Tuning a minibinder against a BTB domain-containing protein

The target is a BTB domain-containing protein from Panagrolaimus davidi.

Target sequence: MDISDVSLCVGGEEIKAHKLILYLHSPCLAAMIKQDDWETAGTTKIDIEGFAPLTVQKALEFMYTESIAQVDELQVDQMMELSRFATMFSISDLKDFVNNQIINAVNTATACQLANLSMEYNEDAIHTTALEFITKNLQAIKLDESFEKLSGENAKAILRML

Starting binder sequence: GEESEEDREARRRAEERANLRIILDLPDFTILEHLSPEVLQALYKFLRRNIKRSSSFTKKEAERFEKLLEKLVKFYPTAETRRLLRQFRRIRR

All structures and binding effects described here are computed estimates that experiments would have to confirm.

Step 1 is Lys45→Arg, in the binder's third helix, where the lysine rests against the target's Glu66. The modeled complex suggests that this replacement greatly tightens binding compared with the starting design. Arg45 forms a salt bridge with Glu66 and a hydrogen bond to the backbone of target Tyr64. Its broad guanidinium group can serve both partners, which likely outweighs the loss of the binder's contacts with target Trp38. This design becomes the baseline, the best so far and the one that new replacements are made on.

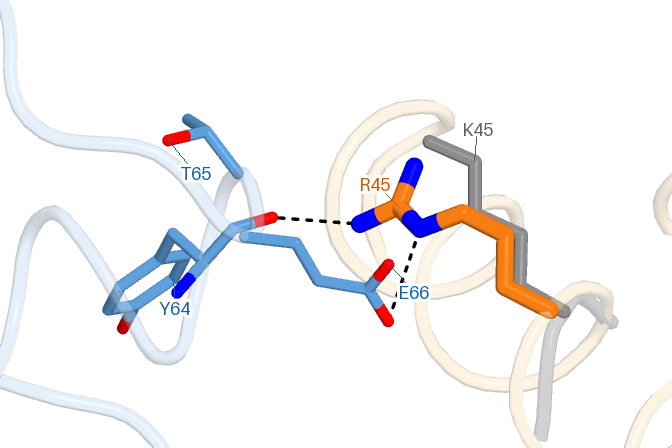
Lys45→Arg beside target Tyr64, Thr65 and Glu66, with the old side chain in gray, the new one in orange and target residues in blue. In every panel, a dashed line is a polar contact in that particular model; the text goes by what most predictions agree on, which may be fewer bonds.

Step 2 pairs Ile22→Tyr with Arg45→Ile. Ile22, in the first helix, sits against target Tyr23, Pro27 and Ala30, while Arg45 holds Tyr64 and Glu66. In this variant, the predicted interaction is much weakened, so the baseline stays. Tyr22 misses Pro27, and Ile45 touches Glu66 but can form neither of arginine's polar bonds. Losing those bonds is a plausible cause, though the two replacements are not separated.

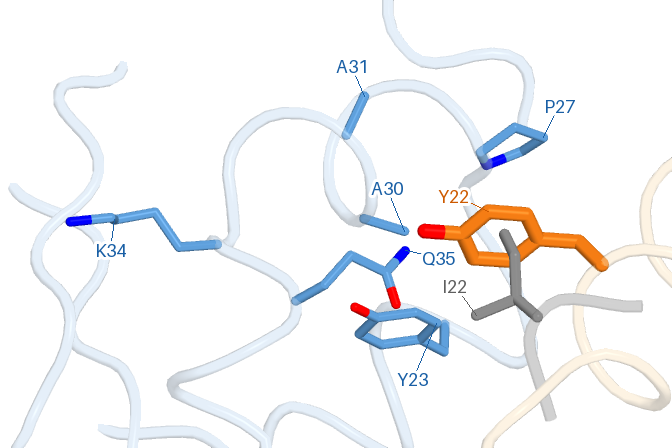
Ile22→Tyr near target Tyr23, Pro27 and Ala30.

Step 3 combines Arg8→Lys and Leu26→Gln. Arg8 only grazes target Asp96, and Leu26, in the loop after the first helix, leans on target Tyr23. With these replacements, the prediction is that the binder may well bind less avidly, and neither is kept. Lys8 has no lasting contact and Gln26 hardly reaches Tyr23. A polar amide is probably a poorer partner for that ring than leucine.

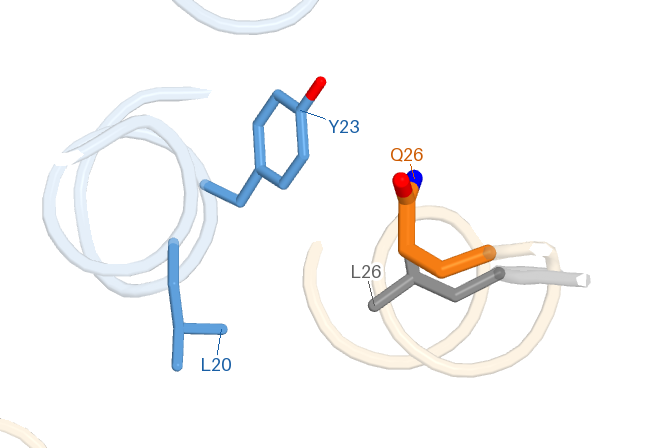
Leu26→Gln with target Leu20 and Tyr23.

Step 4 is Glu15→Gln, in the first helix. The glutamate lies against target Ser90 and Ser92 and hydrogen bonds to both the side chain and the backbone of Ser92. The binder with Gln15 is predicted to underperform the baseline and is set aside. The side-chain bond survives, but the backbone bond goes. A carboxylate accepts hydrogen bonds through both oxygens, which may suit this site better than an amide does.

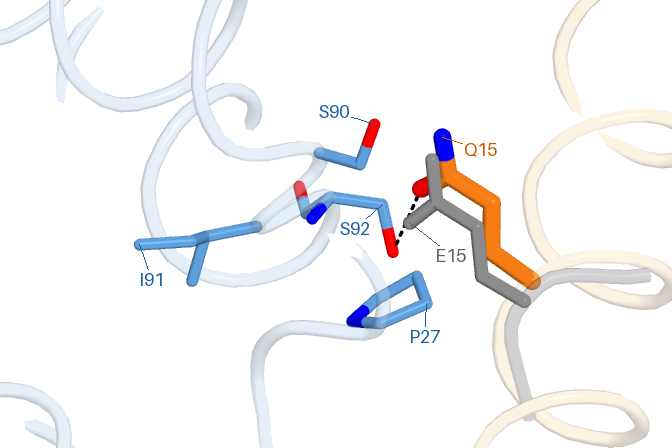
Glu15→Gln among target Pro27, Ser90, Ile91 and Ser92.

Step 5 makes Gly1→Ser and His34→Asn. Gly1 brushes target Asp124, and His34, in the second helix, brushes target Met1 and Ile3. This pair at the edge of the binding region is computed to favor binding, and both join the baseline. Ser1 hydrogen bonds to Asp124. Asn34 only skims target Asp2, but the backbone of binder Ser36 gains a hydrogen bond to that aspartate. Either new bond could contribute, so neither replacement gets sole credit.

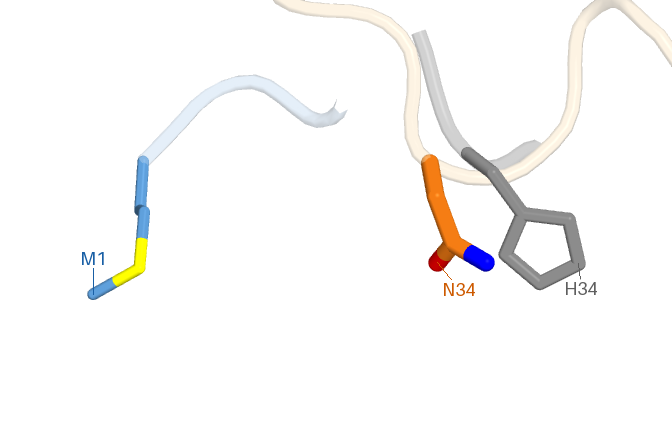
His34→Asn next to target Met1.

Step 6 tries Glu16→Lys with Phe46→Leu. Glu16 sits close to the like charge of target Asp93, and Phe46, in the third helix, presses on target Leu24. The modeled complex suggests that the pair loosens binding sharply, and it is dropped. Locally the contacts look attractive: Lys16 forms a salt bridge with Asp93, and Leu46 touches target Leu24 and His25. However, binder Glu15 loses its hold on Ser90 and Ser92, which may cost more than the new bridge brings.

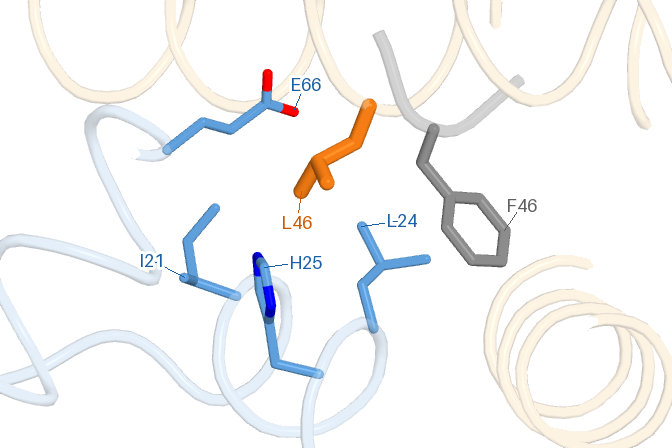
Phe46→Leu with target Ile21, Leu24, His25 and Glu66.

Step 7 brings Arg11→Ser and Leu43→Phe. Arg11 makes glancing contact with target Ser92, while Leu43, in the third helix, meets target Leu20. In this variant, the computed interaction is greatly weakened, leaving the baseline unchanged. Ser11 has no stable contact, and Phe43 reaches both Leu20 and Leu24. Binder Glu15 loses its bond to the Ser92 backbone and binder Glu38 leaves target Tyr64, perhaps because the larger ring disturbs how the helices sit.

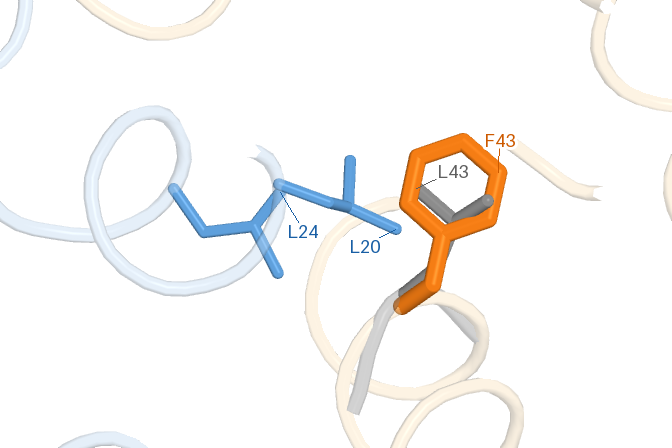
Leu43→Phe facing target Leu20 and Leu24.

Step 8 changes the same neighbor of target Leu20 on its own, with Leu43→Ile. With this replacement, the binder may well bind far less avidly, according to the prediction, so leucine stays. Ile43 touches Leu20 and Leu24, yet binder Glu15 loses Ser90 and the Ser92 backbone, and binder Ile22 loses target Ala30. Isoleucine branches closer to the backbone than leucine, so shape seems to matter here even at equal size.

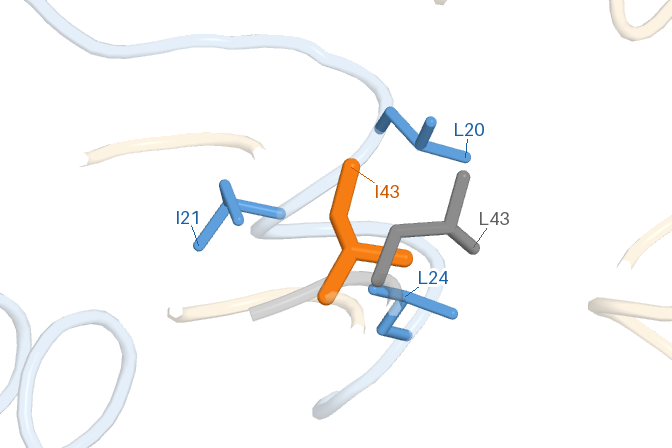
Leu43→Ile with target Leu20, Ile21 and Leu24.

Step 9 couples Leu43→Ile with Phe46→Tyr, altering the residues that cover target Leu20 and Leu24. This binder is expected to underperform the baseline by a wide margin and is not kept. Tyr46 adds a hydrogen bond to the Leu24 backbone and a contact with target His25, but binder Glu15 loses its hydrogen bonds to Ser92. Whatever the hydroxyl offers, it does not appear to make up for Ile43.

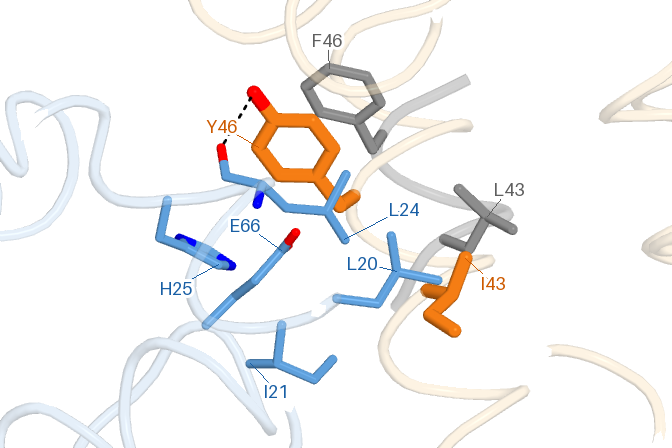
Leu43→Ile and Phe46→Tyr near target Leu20, Leu24 and His25.

Step 10 is Glu2→Gly, near the binder's amino terminus. Glu2 rests on target Asp124 and hydrogen bonds to it through its own backbone. The replacement has a neutral influence on predicted binding, and the baseline keeps Glu2. Glycine retains the backbone bond, which suggests that the side chain adds little.

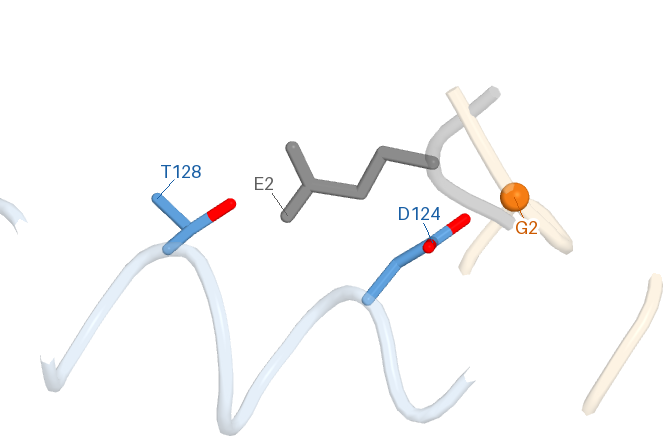
Glu2→Gly beside target Asp124 and Thr128.

Step 11 introduces Ile23→Gly and Leu35→Gly. Binder Ile23 nestles against target Tyr23 and Leu24, and the loop residue Leu35 lightly touches target Asp2, His18 and Leu20. The modeled complex suggests much looser binding, and both are discarded. The binder shifts on the target: Gly23 makes a backbone hydrogen bond to Tyr23, Gly35 has no consistent contact, and binder Glu15 lets go of Ser90 and Ser92. Removing two hydrophobic side chains probably costs both packing and backbone rigidity.

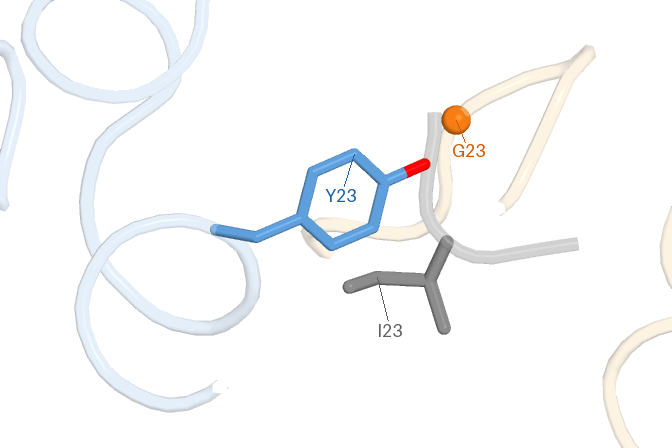
Ile23→Gly near target Tyr23, with the old binder laid onto the new pose.

Step 12 makes Ala18→Glu and Arg49→Lys. Ala18, in the first helix, just reaches target Pro27, and Arg49, in the third, forms a salt bridge with target Glu66. In this variant, the predicted interaction is strengthened, and both replacements enter the baseline. Glu18 settles against Pro27, while Lys49 bridges to target Asp93 as well as Glu66. Fuller packing, the added charge pairing or both may explain the gain, which comes even though binder Ser36 loses its backbone bond to Asp2.

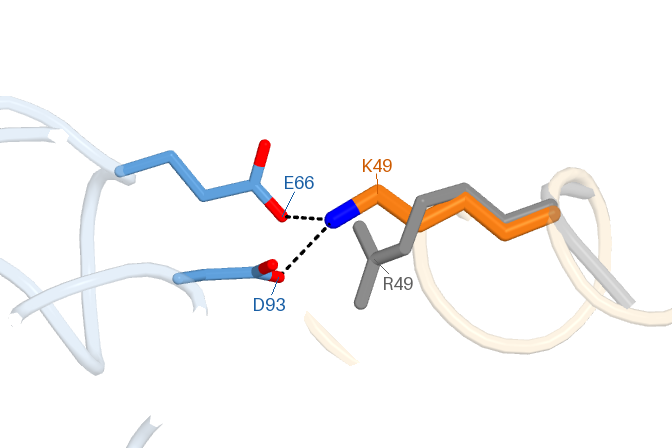
Arg49→Lys with target Glu66 and Asp93.

Step 13 joins Glu15→Gln to Glu63→Arg. Glu15 now touches target Pro27 as well as Ser90 and Ser92, whereas Glu63, in the fourth helix, has no regular partner on the target. With this pair, the modeled binder may well bind less avidly, so the baseline stands. Arg63 finds no partner either. Gln15 stays in contact but makes no hydrogen bond to Ser92, and binder Arg12 loses a salt bridge with target Asp93. As in step 4, the missing carboxylate is the likely cause.

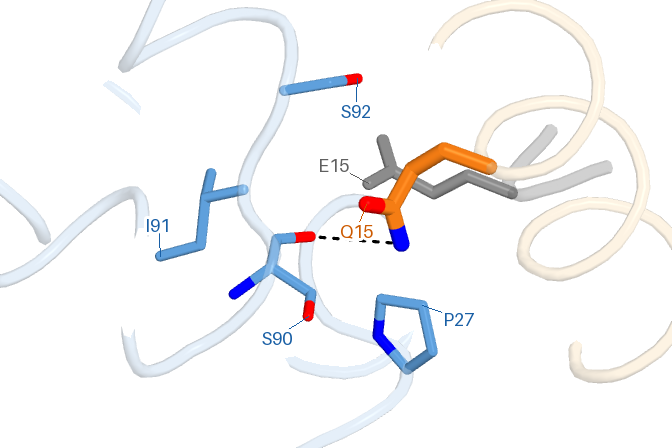
Glu15→Gln alongside target Pro27, Ser90 and Ser92.

Step 14 applies Leu43→Gly and Arg45→Glu. Leu43 covers target Leu20, and Arg45 bonds to target Tyr64 and Glu66. This binder is predicted to underperform the baseline severely and is dropped. No reliable bound arrangement emerges, so there are no new contacts to read. On chemical grounds, glycine would strip away hydrophobic packing, and glutamate would put a negative charge next to Glu66.

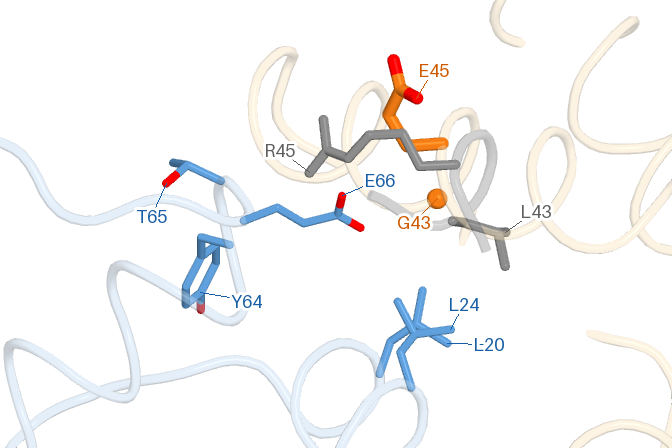
Arg45→Glu and Leu43→Gly laid onto the earlier design's pose, near target Leu20, Leu24, Tyr64 and Glu66.

Step 15 tests Ile23→Val with Ser56→Lys. Binder Ile23 contacts target Tyr23 and Leu24, while Ser56, farther along the third helix, has no persistent contact. Together they have a neutral influence on computed binding and are not carried forward. Val23 keeps Tyr23 but gives up Leu24, Lys56 stays free, and binder Pro27 picks up target Trp38. A slightly smaller hydrophobic residue appears tolerable at position 23.

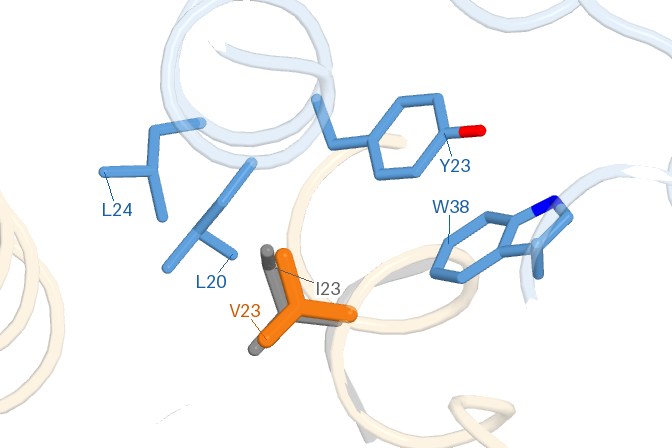
Ile23→Val among target Leu20, Tyr23, Leu24 and Trp38.

Step 16 puts Glu15→Gln together with Leu26→Thr. Glu15 engages target Pro27, Ser90 and Ser92, and Leu26 lies on target Tyr23. The modeled complex suggests that binding is far looser than in the baseline, which is retained. Gln15 has no lasting contact, Thr26 only grazes Tyr23, and binder Arg12, Ile22 and Glu38 also shed contacts. Both replacements could be contributing.

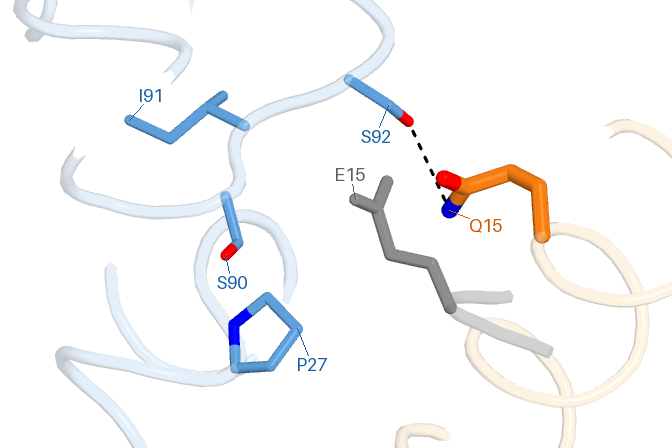
Glu15→Gln with target Pro27, Ser90, Ile91 and Ser92.

Step 17 isolates Leu26→Thr, changing only the leucine that lies on target Tyr23. In this variant, the predicted interaction is greatly weakened, and Leu26 stays. Thr26 makes no sustained contact, while the other contacts are unchanged. This replacement is therefore enough for a large predicted loss, probably because a short, polar side chain cannot cover the ring as leucine does.

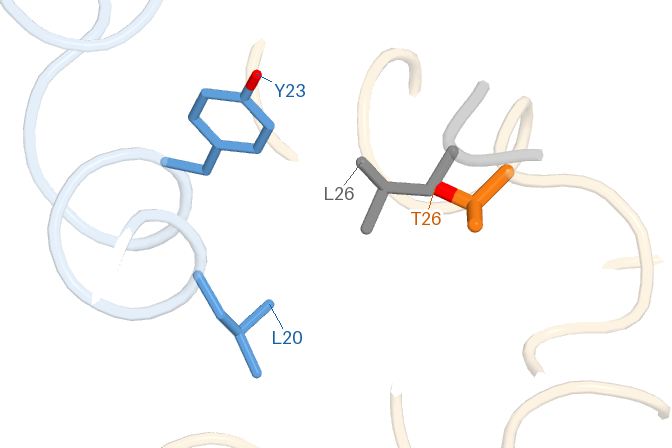
Leu26→Thr near target Leu20 and Tyr23.

Step 18 pairs Leu26→Thr, again beside target Tyr23, with Thr81→Ser, at a fifth-helix position with no regular target contact. With both, the binder may well bind far less avidly, going by the prediction, and neither is adopted. Ser81 remains uninvolved, and binder Glu15 loses its bond to the Ser92 backbone. Thr26 does rest on Tyr23 this time, so contact alone does not explain the result. Leucine's larger nonpolar surface may be what counts.

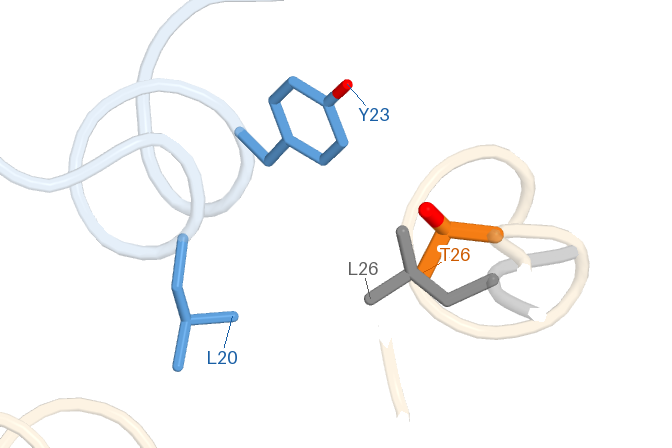
Leu26→Thr shown with target Leu20 and Tyr23.

The best design overall is the baseline from step 12, which carries Gly1→Ser, Ala18→Glu, His34→Asn, Lys45→Arg and Arg49→Lys. It is predicted to bind far better than the starting design, and its interface is modeled with confidence.

Final binder sequence: SEESEEDREARRRAEERENLRIILDLPDFTILENLSPEVLQALYRFLRKNIKRSSSFTKKEAERFEKLLEKLVKFYPTAETRRLLRQFRRIRR

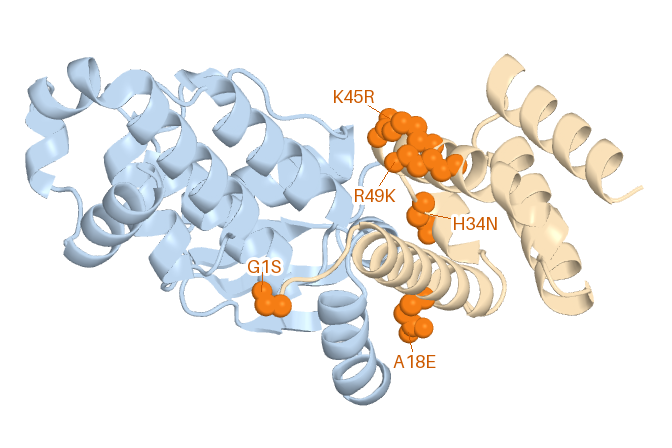
The whole final complex, with the target in pale blue, the binder in pale orange and the side chains that differ from the start as orange spheres.

The predictions favor a binder that covers the target's Leu20, Tyr23 and Leu24 with hydrophobic side chains of a particular shape. The clearest cases are the leucines at binder positions 26 and 43, where single changes to threonine and isoleucine, respectively, are very costly. Binder Ile22, Ile23 and Phe46 complete the patch, although they are only varied in pairs, and valine seems acceptable at 23. Binder Val39, which is never varied, adds packing against target His18, Ile21 and Tyr64.

Around that patch, the predictions favor glutamate at binder position 15, to hydrogen bond with target Ser92, and arginine at 45, to hold target Glu66 and the Tyr64 backbone. Binder Arg12 pairs with target Asp93 and Asp96, and binder Lys49 with target Glu66 and Asp93. Lys49 with Glu18, and Ser1 with Asn34, are supported only as pairs.

The changes to avoid are polar residues at binder position 26, reshaping Leu43, neutralizing Glu15 and, judging from paired replacements, putting glycine in the hydrophobic patch or removing the positive charge at 45. A new local contact is not enough by itself: several variants gain one while Glu15 slips from its bonds to target Ser92, and they are predicted to bind worse.